# Reading a nanobody interface with acylphosphatase, one side chain at a time

The target is acylphosphatase: MNTYKLIVTGRVQKVGYRRFVIEMAETLGYRGYVKNTTDGNVEVVINASYEEDLEFFISKLYDGSMFSHVEDVTCQKIDSCIFRSFEKRS

The starting binder is a nanobody, numbered sequentially along its chain: ELQLVESGGGLVQAGGSLTVSCAASGRSISNDFLGWSRQAPGKERELVAGINVLGRTVYADSVKGRFTISRDNAKNTLYLQMNSLKPEDTAMYYCAAHVLRPITTTLYRYTMYWGQGTQVTVSG

Predicted complex (target, then binder):
């Protein structure tokens, strides 16, 4: 089980994007958190076991909410932190 | 730069079959995660099928057992075979390529490229 930090860039704040991510992550069984960043992006941290599942999750992030637009996603493996649920962090 | 062009959409009767394809140009897609997403009017875009570089596939529950994604790396082309079509499958179908670019040994950029879409209409 690895921990990944994703930064989602684009028109992703104040457009229902974090709600979309929470609902998608809960539906798919991912654990971690989502929060807005001060520079206008969205940070998503998730636990994943397989790189292929991460690519699927990122593909879903690009689908987004109705009024969002994702320009870019970066991904970094970070020190392991195991989450028990998927949370909104402000 | 990578460009994706979908084709093969059209009108089909419920219960029928249709194959859509996505021709890629500008770079090879052999090392990319590829997918098909669809969007009906007034609805959010939905990923319906994906295929990774190793050939592992994923499907939305609404199409599982009826749709098959495949890739032909030699032709730089992605396919979606759609069987047992239903009126609710009516949508614009978009090809997508998820291009992974390393920035450092631990940081990657995933850039998504989309085609312009091909319309599939299923009449009852």
């Amino acid at each position: 089980m690895n921990t990944y930090k994703l930064i989602v860039t684009g028109r992703v704040q104040k457009v229902g994007y974090r709600r979309f991510v929470i609902e998608m992550a809960e539906t798919l069984g991912y654990r971690g958190y989502v929060k807005n960043t001060t520079d206008g992006n969205v940070e998503v941290v998730i636990n994943a076991s397989y790189e292929e599942d991460l690519e699927f999750f990122i593909s879903k992030l690009y689908d987004g909410s109705m009024f969002s637009h994702v320009e870019d996603v970066t991904c970094q493996k970070i020190d392991s932190c195991i989450f028990r649920s998927f949370e909104k962090r402000s | 730069e990578l460009q994706l062009v979908e084709s093969g959409g059209g009108l089909v009767q419920a219960g029928g079959s249709l194959t859509v394809s996505c021709a890629a140009s500008g770079r090879s897609i052999s090392n990319d995660f590829l997918g098909w997403s669809r969007q009906a009017p007034g609805k959010e875009r939905e990923l319906v099928a994906g295929i990774n570089v190793l050939g592992r596939t994923v499907y939305a529950d609404s199409v599982k057992g009826r749709f098959t994604i495949s890739r032909d790396n030699a032709k730089n082309t992605l396919y979606l075979q759609m069987n047992s079509l239903k009126p609710e499958d009516t949508a614009m179908y978009y090809c997508a390529a998820h291009v992974l670019r390393p920035i450092t040994t631990t940081l990657y950029r995933y850039t998504m490229y989309w085609g312009q879409g091909t319309q599939v209409t299923v009449s009852g």

Every structure and outcome here comes from computer prediction, with nothing measured in a lab.

## CDR3 and CDR1 against the target's helix and strand

Round 1 makes the change Met112Gln in the binder's CDR3 loop, and predicted affinity holds steady. Methionine and glutamine both rest against the target's Tyr62, so this contact does not seem to require a hydrophobic side chain. The starting design remains the baseline, the best so far and the one on which the next change is made.

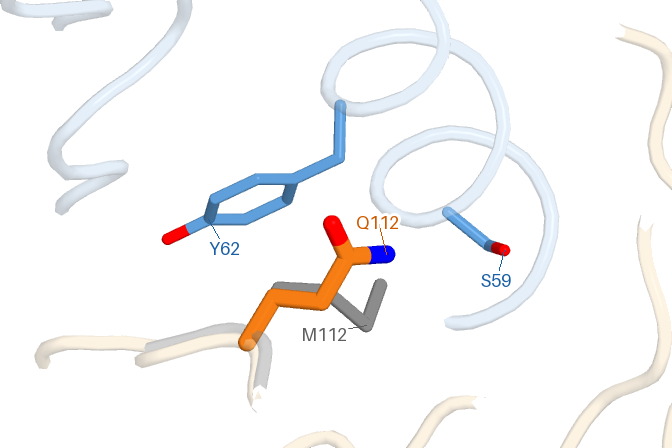
Met112Gln beside target Ser59 and Tyr62, with the old side chain in gray, the new one in orange and target residues in blue. In every panel, a dashed line is a polar contact in that particular model; a bond that most other predictions lack is treated as absent in the text.

Thr106Trp, also in CDR3, ranks worse in round 2. Threonine only grazes Cys75, Gln76 and Lys77 on a target strand, and with tryptophan the binder cannot be placed reliably. The large ring may be hard to accommodate here.

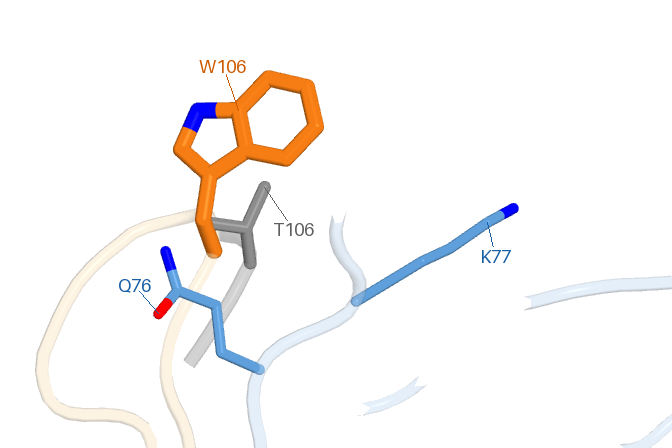
Thr106Trp near target Gln76 and Lys77.

In round 3, Tyr110Leu scores far below the baseline. This CDR3 tyrosine lies against target Ile58 and Cys75, while its main chain hydrogen bonds to target Tyr62 and the backbone of Val73. It thus links helix and strand. The leucine variant yields no trustworthy structure, so which of those contacts suffers is unknown.

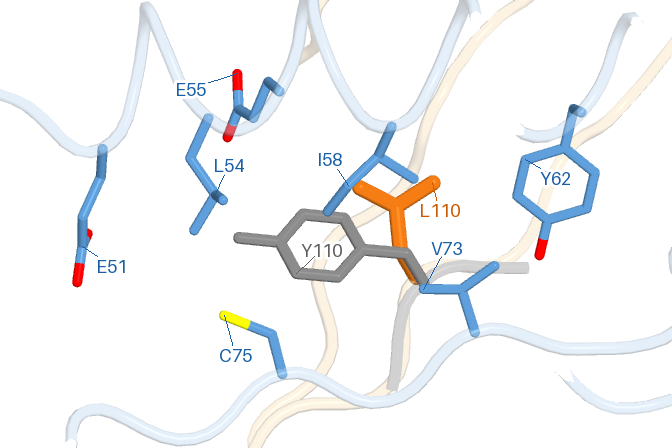
Tyr110Leu among target Ile58, Tyr62, Val73 and Cys75.

Round 4 tries Tyr110Glu, which ranks level with the baseline. Glutamate keeps both main-chain hydrogen bonds and the contact with target Ile58, despite sitting near the like charge of target Glu55. Elsewhere, some contacts fade and others appear, including a salt bridge from binder Arg45 to target Asp63. These gains may compensate, but the contacts do not really explain why glutamate is tolerated when leucine is not. Tyrosine stays.

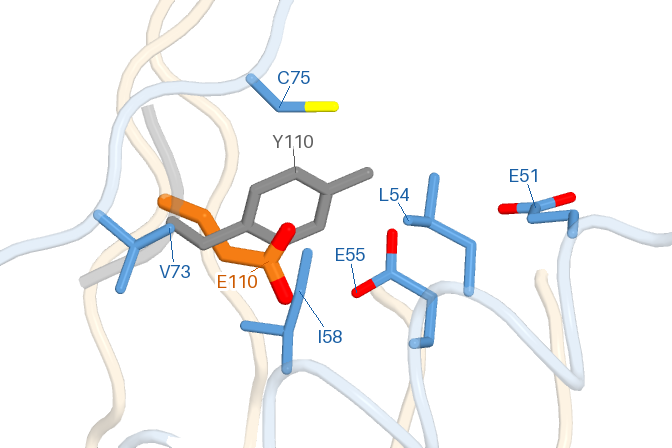
Tyr110Glu among target Glu55, Ile58, Val73 and Cys75.

Over in CDR1, round 5 brings Phe33Asn, and predicted affinity falls. Phenylalanine covers Glu55 and Phe56 on the target helix, whereas the asparagine variant has no dependable placement. A small polar amide is probably a poor substitute for that broad nonpolar ring.

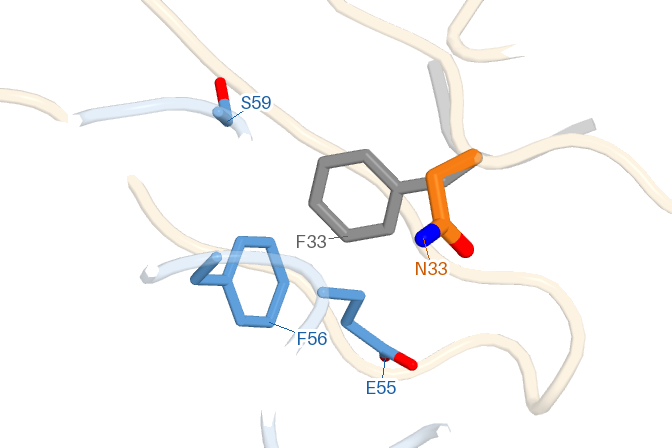
Phe33Asn facing target Glu55, Phe56 and Ser59.

## CDR3 and the target's acidic side chains

Arg109His leaves predicted binding essentially unchanged in round 6. The binder's arginine lies along target Asp72 and Thr74, forming a salt bridge with the aspartate. Histidine touches the same pair and hydrogen bonds to Asp72, which apparently serves about as well. The baseline keeps arginine.

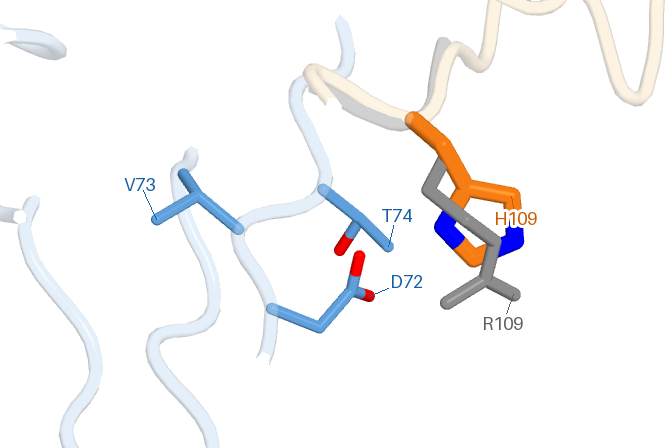
Arg109His over target Asp72, Val73 and Thr74.

With Arg109Met in round 7, predicted affinity is lower. The modelled complex is too uncertain to read contacts from. Methionine is long and flexible like arginine but cannot donate a side-chain hydrogen bond, so the comparison with histidine suggests that target Asp72 prefers a polar partner.

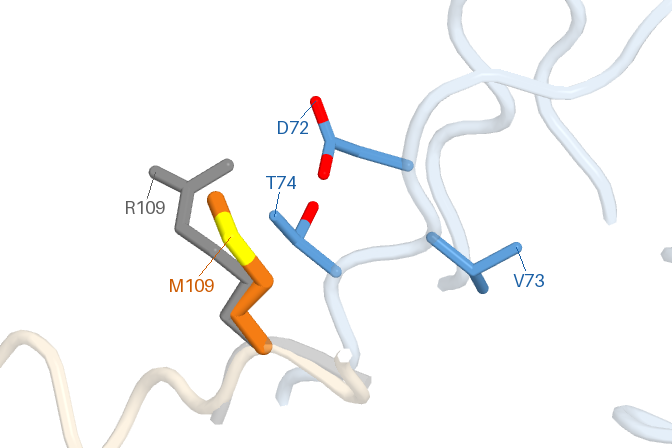
Arg109Met beside target Asp72, Val73 and Thr74.

Round 8 introduces Leu100Lys in CDR3, and predicted affinity rises sharply. Leucine has no consistent contact with the target, and lysine only brushes target Glu51 and Glu52, while binder His98 loses its contact with target Ile58. Packing hardly accounts for so large a gain. A likelier cause is attraction between the positive lysine and this acidic end of the helix. Lys100 joins the baseline.

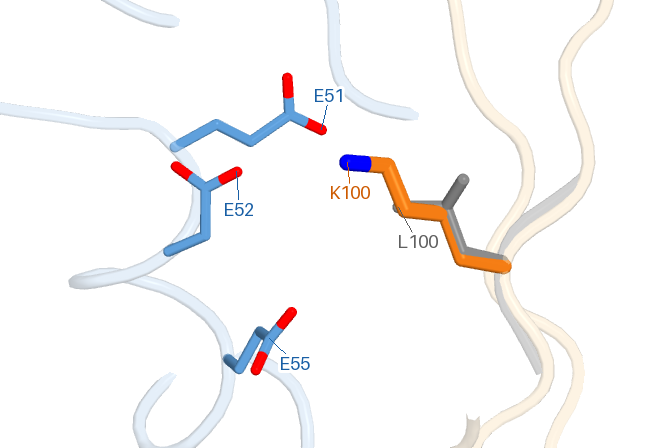
Leu100Lys near target Glu51, Glu52 and Glu55.

Tyr108Asn, in round 9, scores on a par with the new baseline and is not kept. Both residues form a backbone-to-backbone hydrogen bond with target Cys75, and asparagine adds a hydrogen bond to target Glu51 without evident benefit. The main chain seems to do the work at this position.

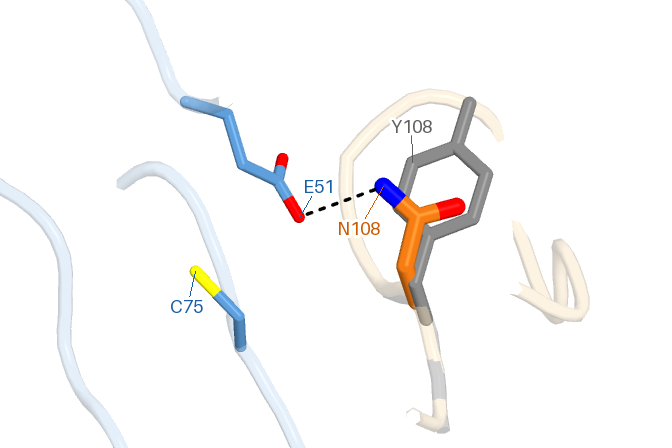
Tyr108Asn with target Glu51 and Cys75.

Round 10 tests Met112Tyr, and the ranking stays about where it is. The ring leans on target Tyr62 just as methionine does, so the extra bulk finds no new partner. Methionine remains.

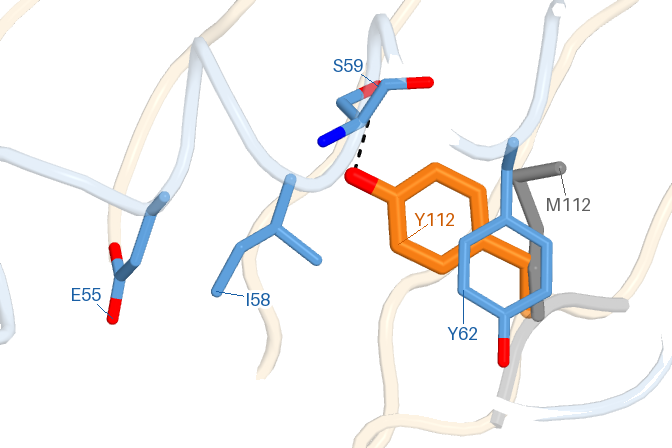
Met112Tyr alongside target Glu55, Ile58, Ser59 and Tyr62.

In round 11, Arg109Pro is predicted to diminish binding greatly. Arginine in this baseline sits against target Asp72 and Thr74. Proline only skims target Val73 and Thr74, the binder shifts position, and its Phe33 loses contact with target Ser59. Besides offering the aspartate no polar partner, proline restricts the backbone, which may distort a stretch where both neighbors hydrogen bond to the target strand.

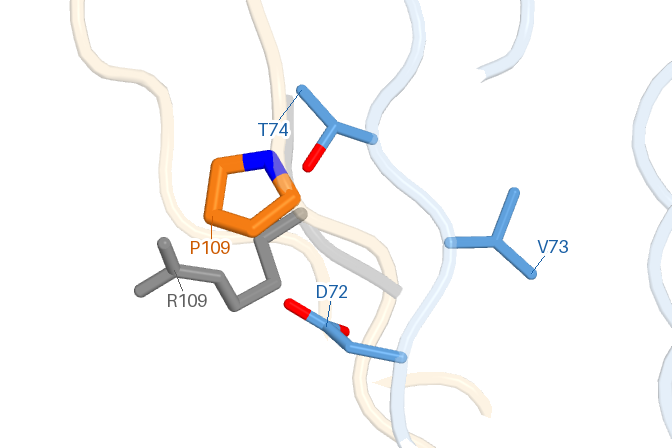
Arg109Pro next to target Asp72, Val73 and Thr74.

## CDR2 and the target's Phe56

Round 12 moves to the binder's CDR2 with Val58Asn, and predicted affinity is about the same. Asparagine touches target Phe56 as valine does, so a polar residue of similar size appears acceptable.

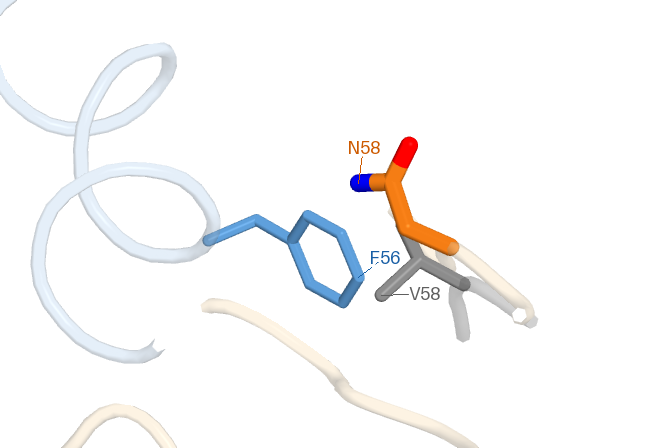
Val58Asn against target Phe56.

Val58Ile ties with the baseline in round 13. The slightly larger side chain still meets target Phe56, and binder His98 regains its contact with the target's own Ile58. Neither difference shows up in the ranking.

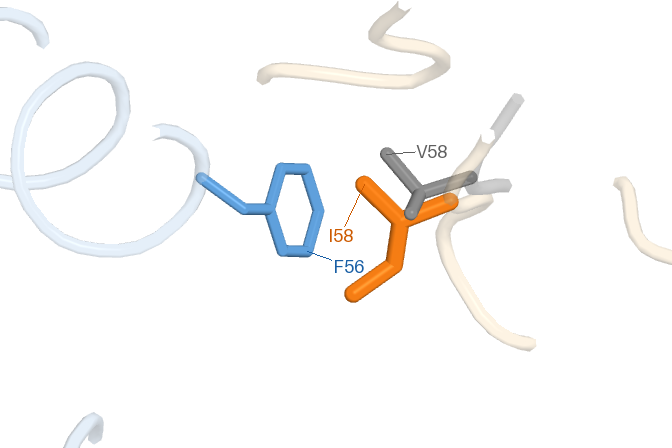
Val58Ile beside target Phe56.

Round 14 tries Val58Pro, with no real effect on predicted binding. Proline also keeps the contact with target Phe56, and its rigid backbone seems tolerable in this part of the binder. The baseline still carries valine.

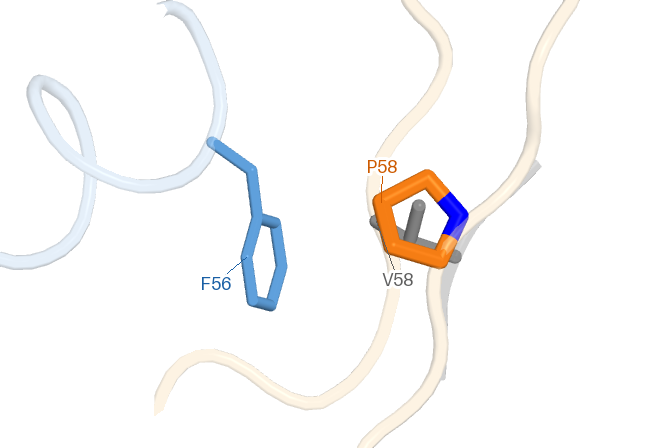
Val58Pro facing target Phe56.

Val58Tyr, in round 15, scores above the baseline. Tyrosine retains the contact with target Phe56 and extends to target Lys60, both touching it and hydrogen bonding to it, although binder His98 gives up a hydrogen bond to target Ser59. Reach is a plausible explanation, since none of the smaller residues tried here engages Lys60. Tyr58 is carried forward alongside Lys100.

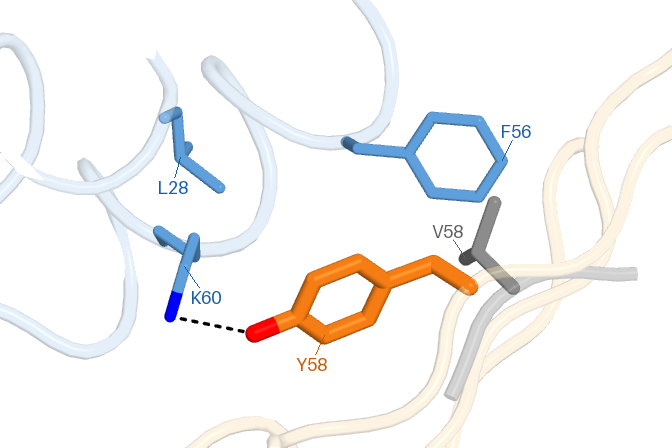
Val58Tyr with target Leu28, Phe56 and Lys60.

## CDR3 from the strand to the helix face

Round 16 makes the change Thr106Ile, and predicted affinity drops. Isoleucine settles against target Gln76, which threonine only grazes. Binder His98 recovers its hydrogen bond to target Ser59, while binder Leu54 parts from target Glu52. These contacts give no clear reason for the drop, though the results with isoleucine and tryptophan both suggest a preference for something small or polar.

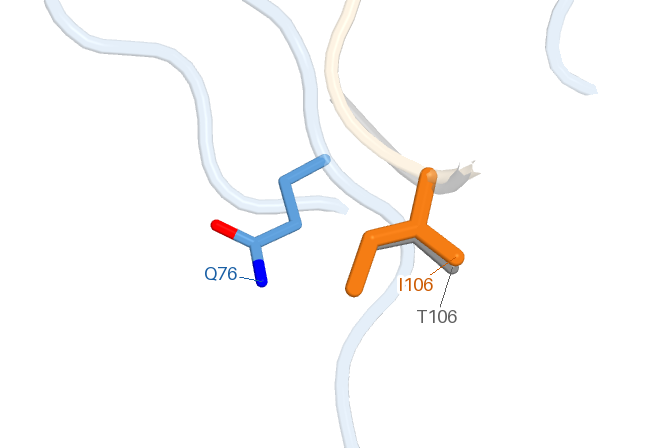
Thr106Ile next to target Gln76.

Lys100Asp ranks far worse in round 17. In the current baseline, lysine forms a salt bridge with target Glu51, whereas aspartate makes no lasting contact. Binder Tyr110 also loses touch with Glu51, and binder Arg45 with target Asp63. Lysine has now far outranked both a neutral and a negative residue, which supports charge attraction as the reason. It stays.

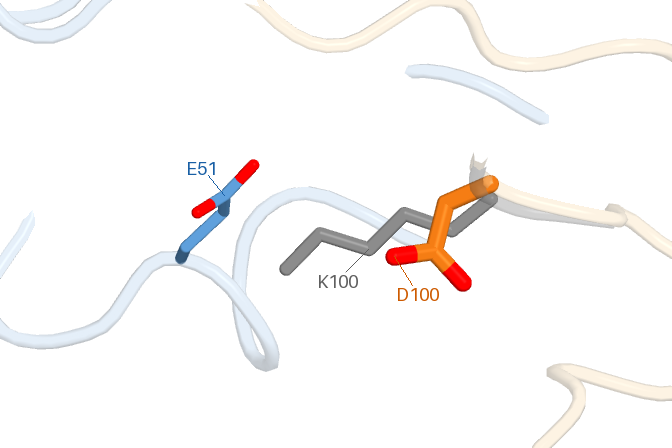
Lys100Asp near target Glu51.

In round 18, His98Leu is predicted to boost binding substantially. Histidine lies against target Glu55, Ile58 and Ser59 and hydrogen bonds to the backbone of Glu55. Leucine keeps only the packing against Glu55 and Ile58, so a nonpolar side chain may simply suit the surface around that isoleucine better.

Contacts shift elsewhere too. Binder Leu47 gains a backbone hydrogen bond to target Lys60, while binder Ser37 and Arg45 let go of target Asp63, and binder Leu54 of target Glu52. Leu98 enters the baseline.

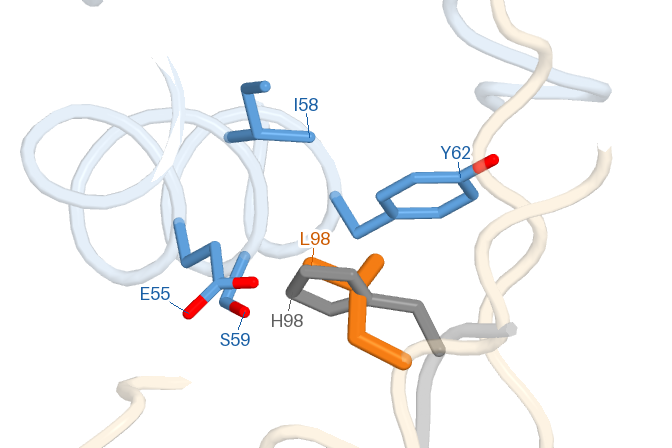
His98Leu against target Glu55, Ile58, Ser59 and Tyr62.

Round 19 repeats Met112Gln on this baseline, and predicted affinity is little changed. Both residues touch target Ser59 and Tyr62, and glutamine adds hydrogen bonds to the side chain and backbone of Ser59. Binder Ser37 and Arg45 rejoin target Asp63, and binder Leu98 reaches Tyr62. The new hydrogen bonds may only repay the cost of taking polar groups out of water. Methionine is retained.

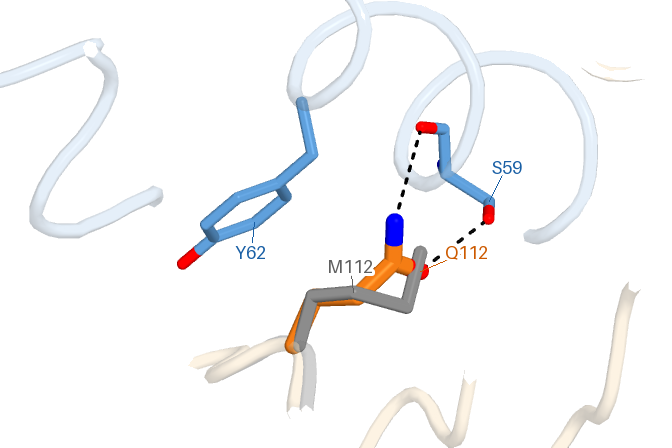
Met112Gln with target Ser59 and Tyr62.

## What this target wants from a binder

The best design overall combines Val58Tyr, His98Leu and Leu100Lys. It ranks far better than the start, and its interface is predicted with confidence.

Its sequence is: ELQLVESGGGLVQAGGSLTVSCAASGRSISNDFLGWSRQAPGKERELVAGINVLGRTYYADSVKGRFTISRDNAKNTLYLQMNSLKPEDTAMYYCAALVKRPITTTLYRYTMYWGQGTQVTVSG

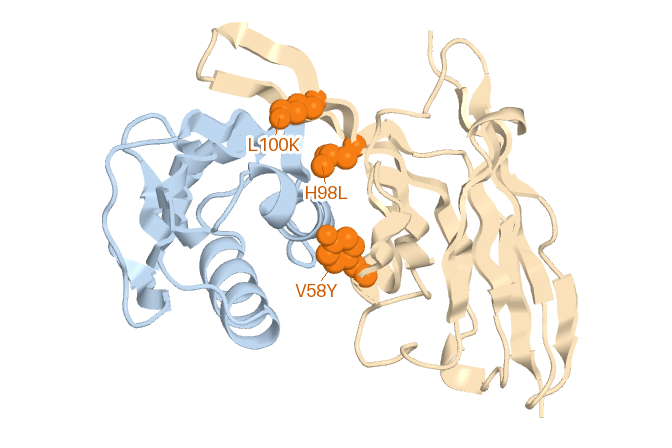
The final complex, with the target in pale blue, the binder in pale orange and the side chains from Val58Tyr, His98Leu and Leu100Lys as orange spheres.

The predictions favor a binder that holds both the target's helix and its neighboring strand. On the helix, the largest gains come from a positive residue at binder position 100, near target Glu51, and a nonpolar leucine at 98, against target Ile58. Aromatic rings are favored at binder positions 33 and 58, both meeting target Phe56, although Tyr58 no longer engages target Lys60 in the final model. The binder's framework residues Glu44, Leu47 and Trp114 extend the contact along the helix and the loop after it.

Along the strand, binder positions 108 and 110 supply backbone hydrogen bonds, and the predictions favor arginine or histidine between them as a partner for target Asp72. Tyrosine and glutamate rank alike at 110, as do tyrosine and asparagine at 108. Back on the helix, binder position 112 accepts methionine, glutamine or tyrosine.

The predictions weigh most heavily against aspartate at binder position 100, proline at 109 and leucine at 110. They also disfavor asparagine at 33, methionine at 109, and tryptophan or isoleucine in place of the small, polar threonine at 106.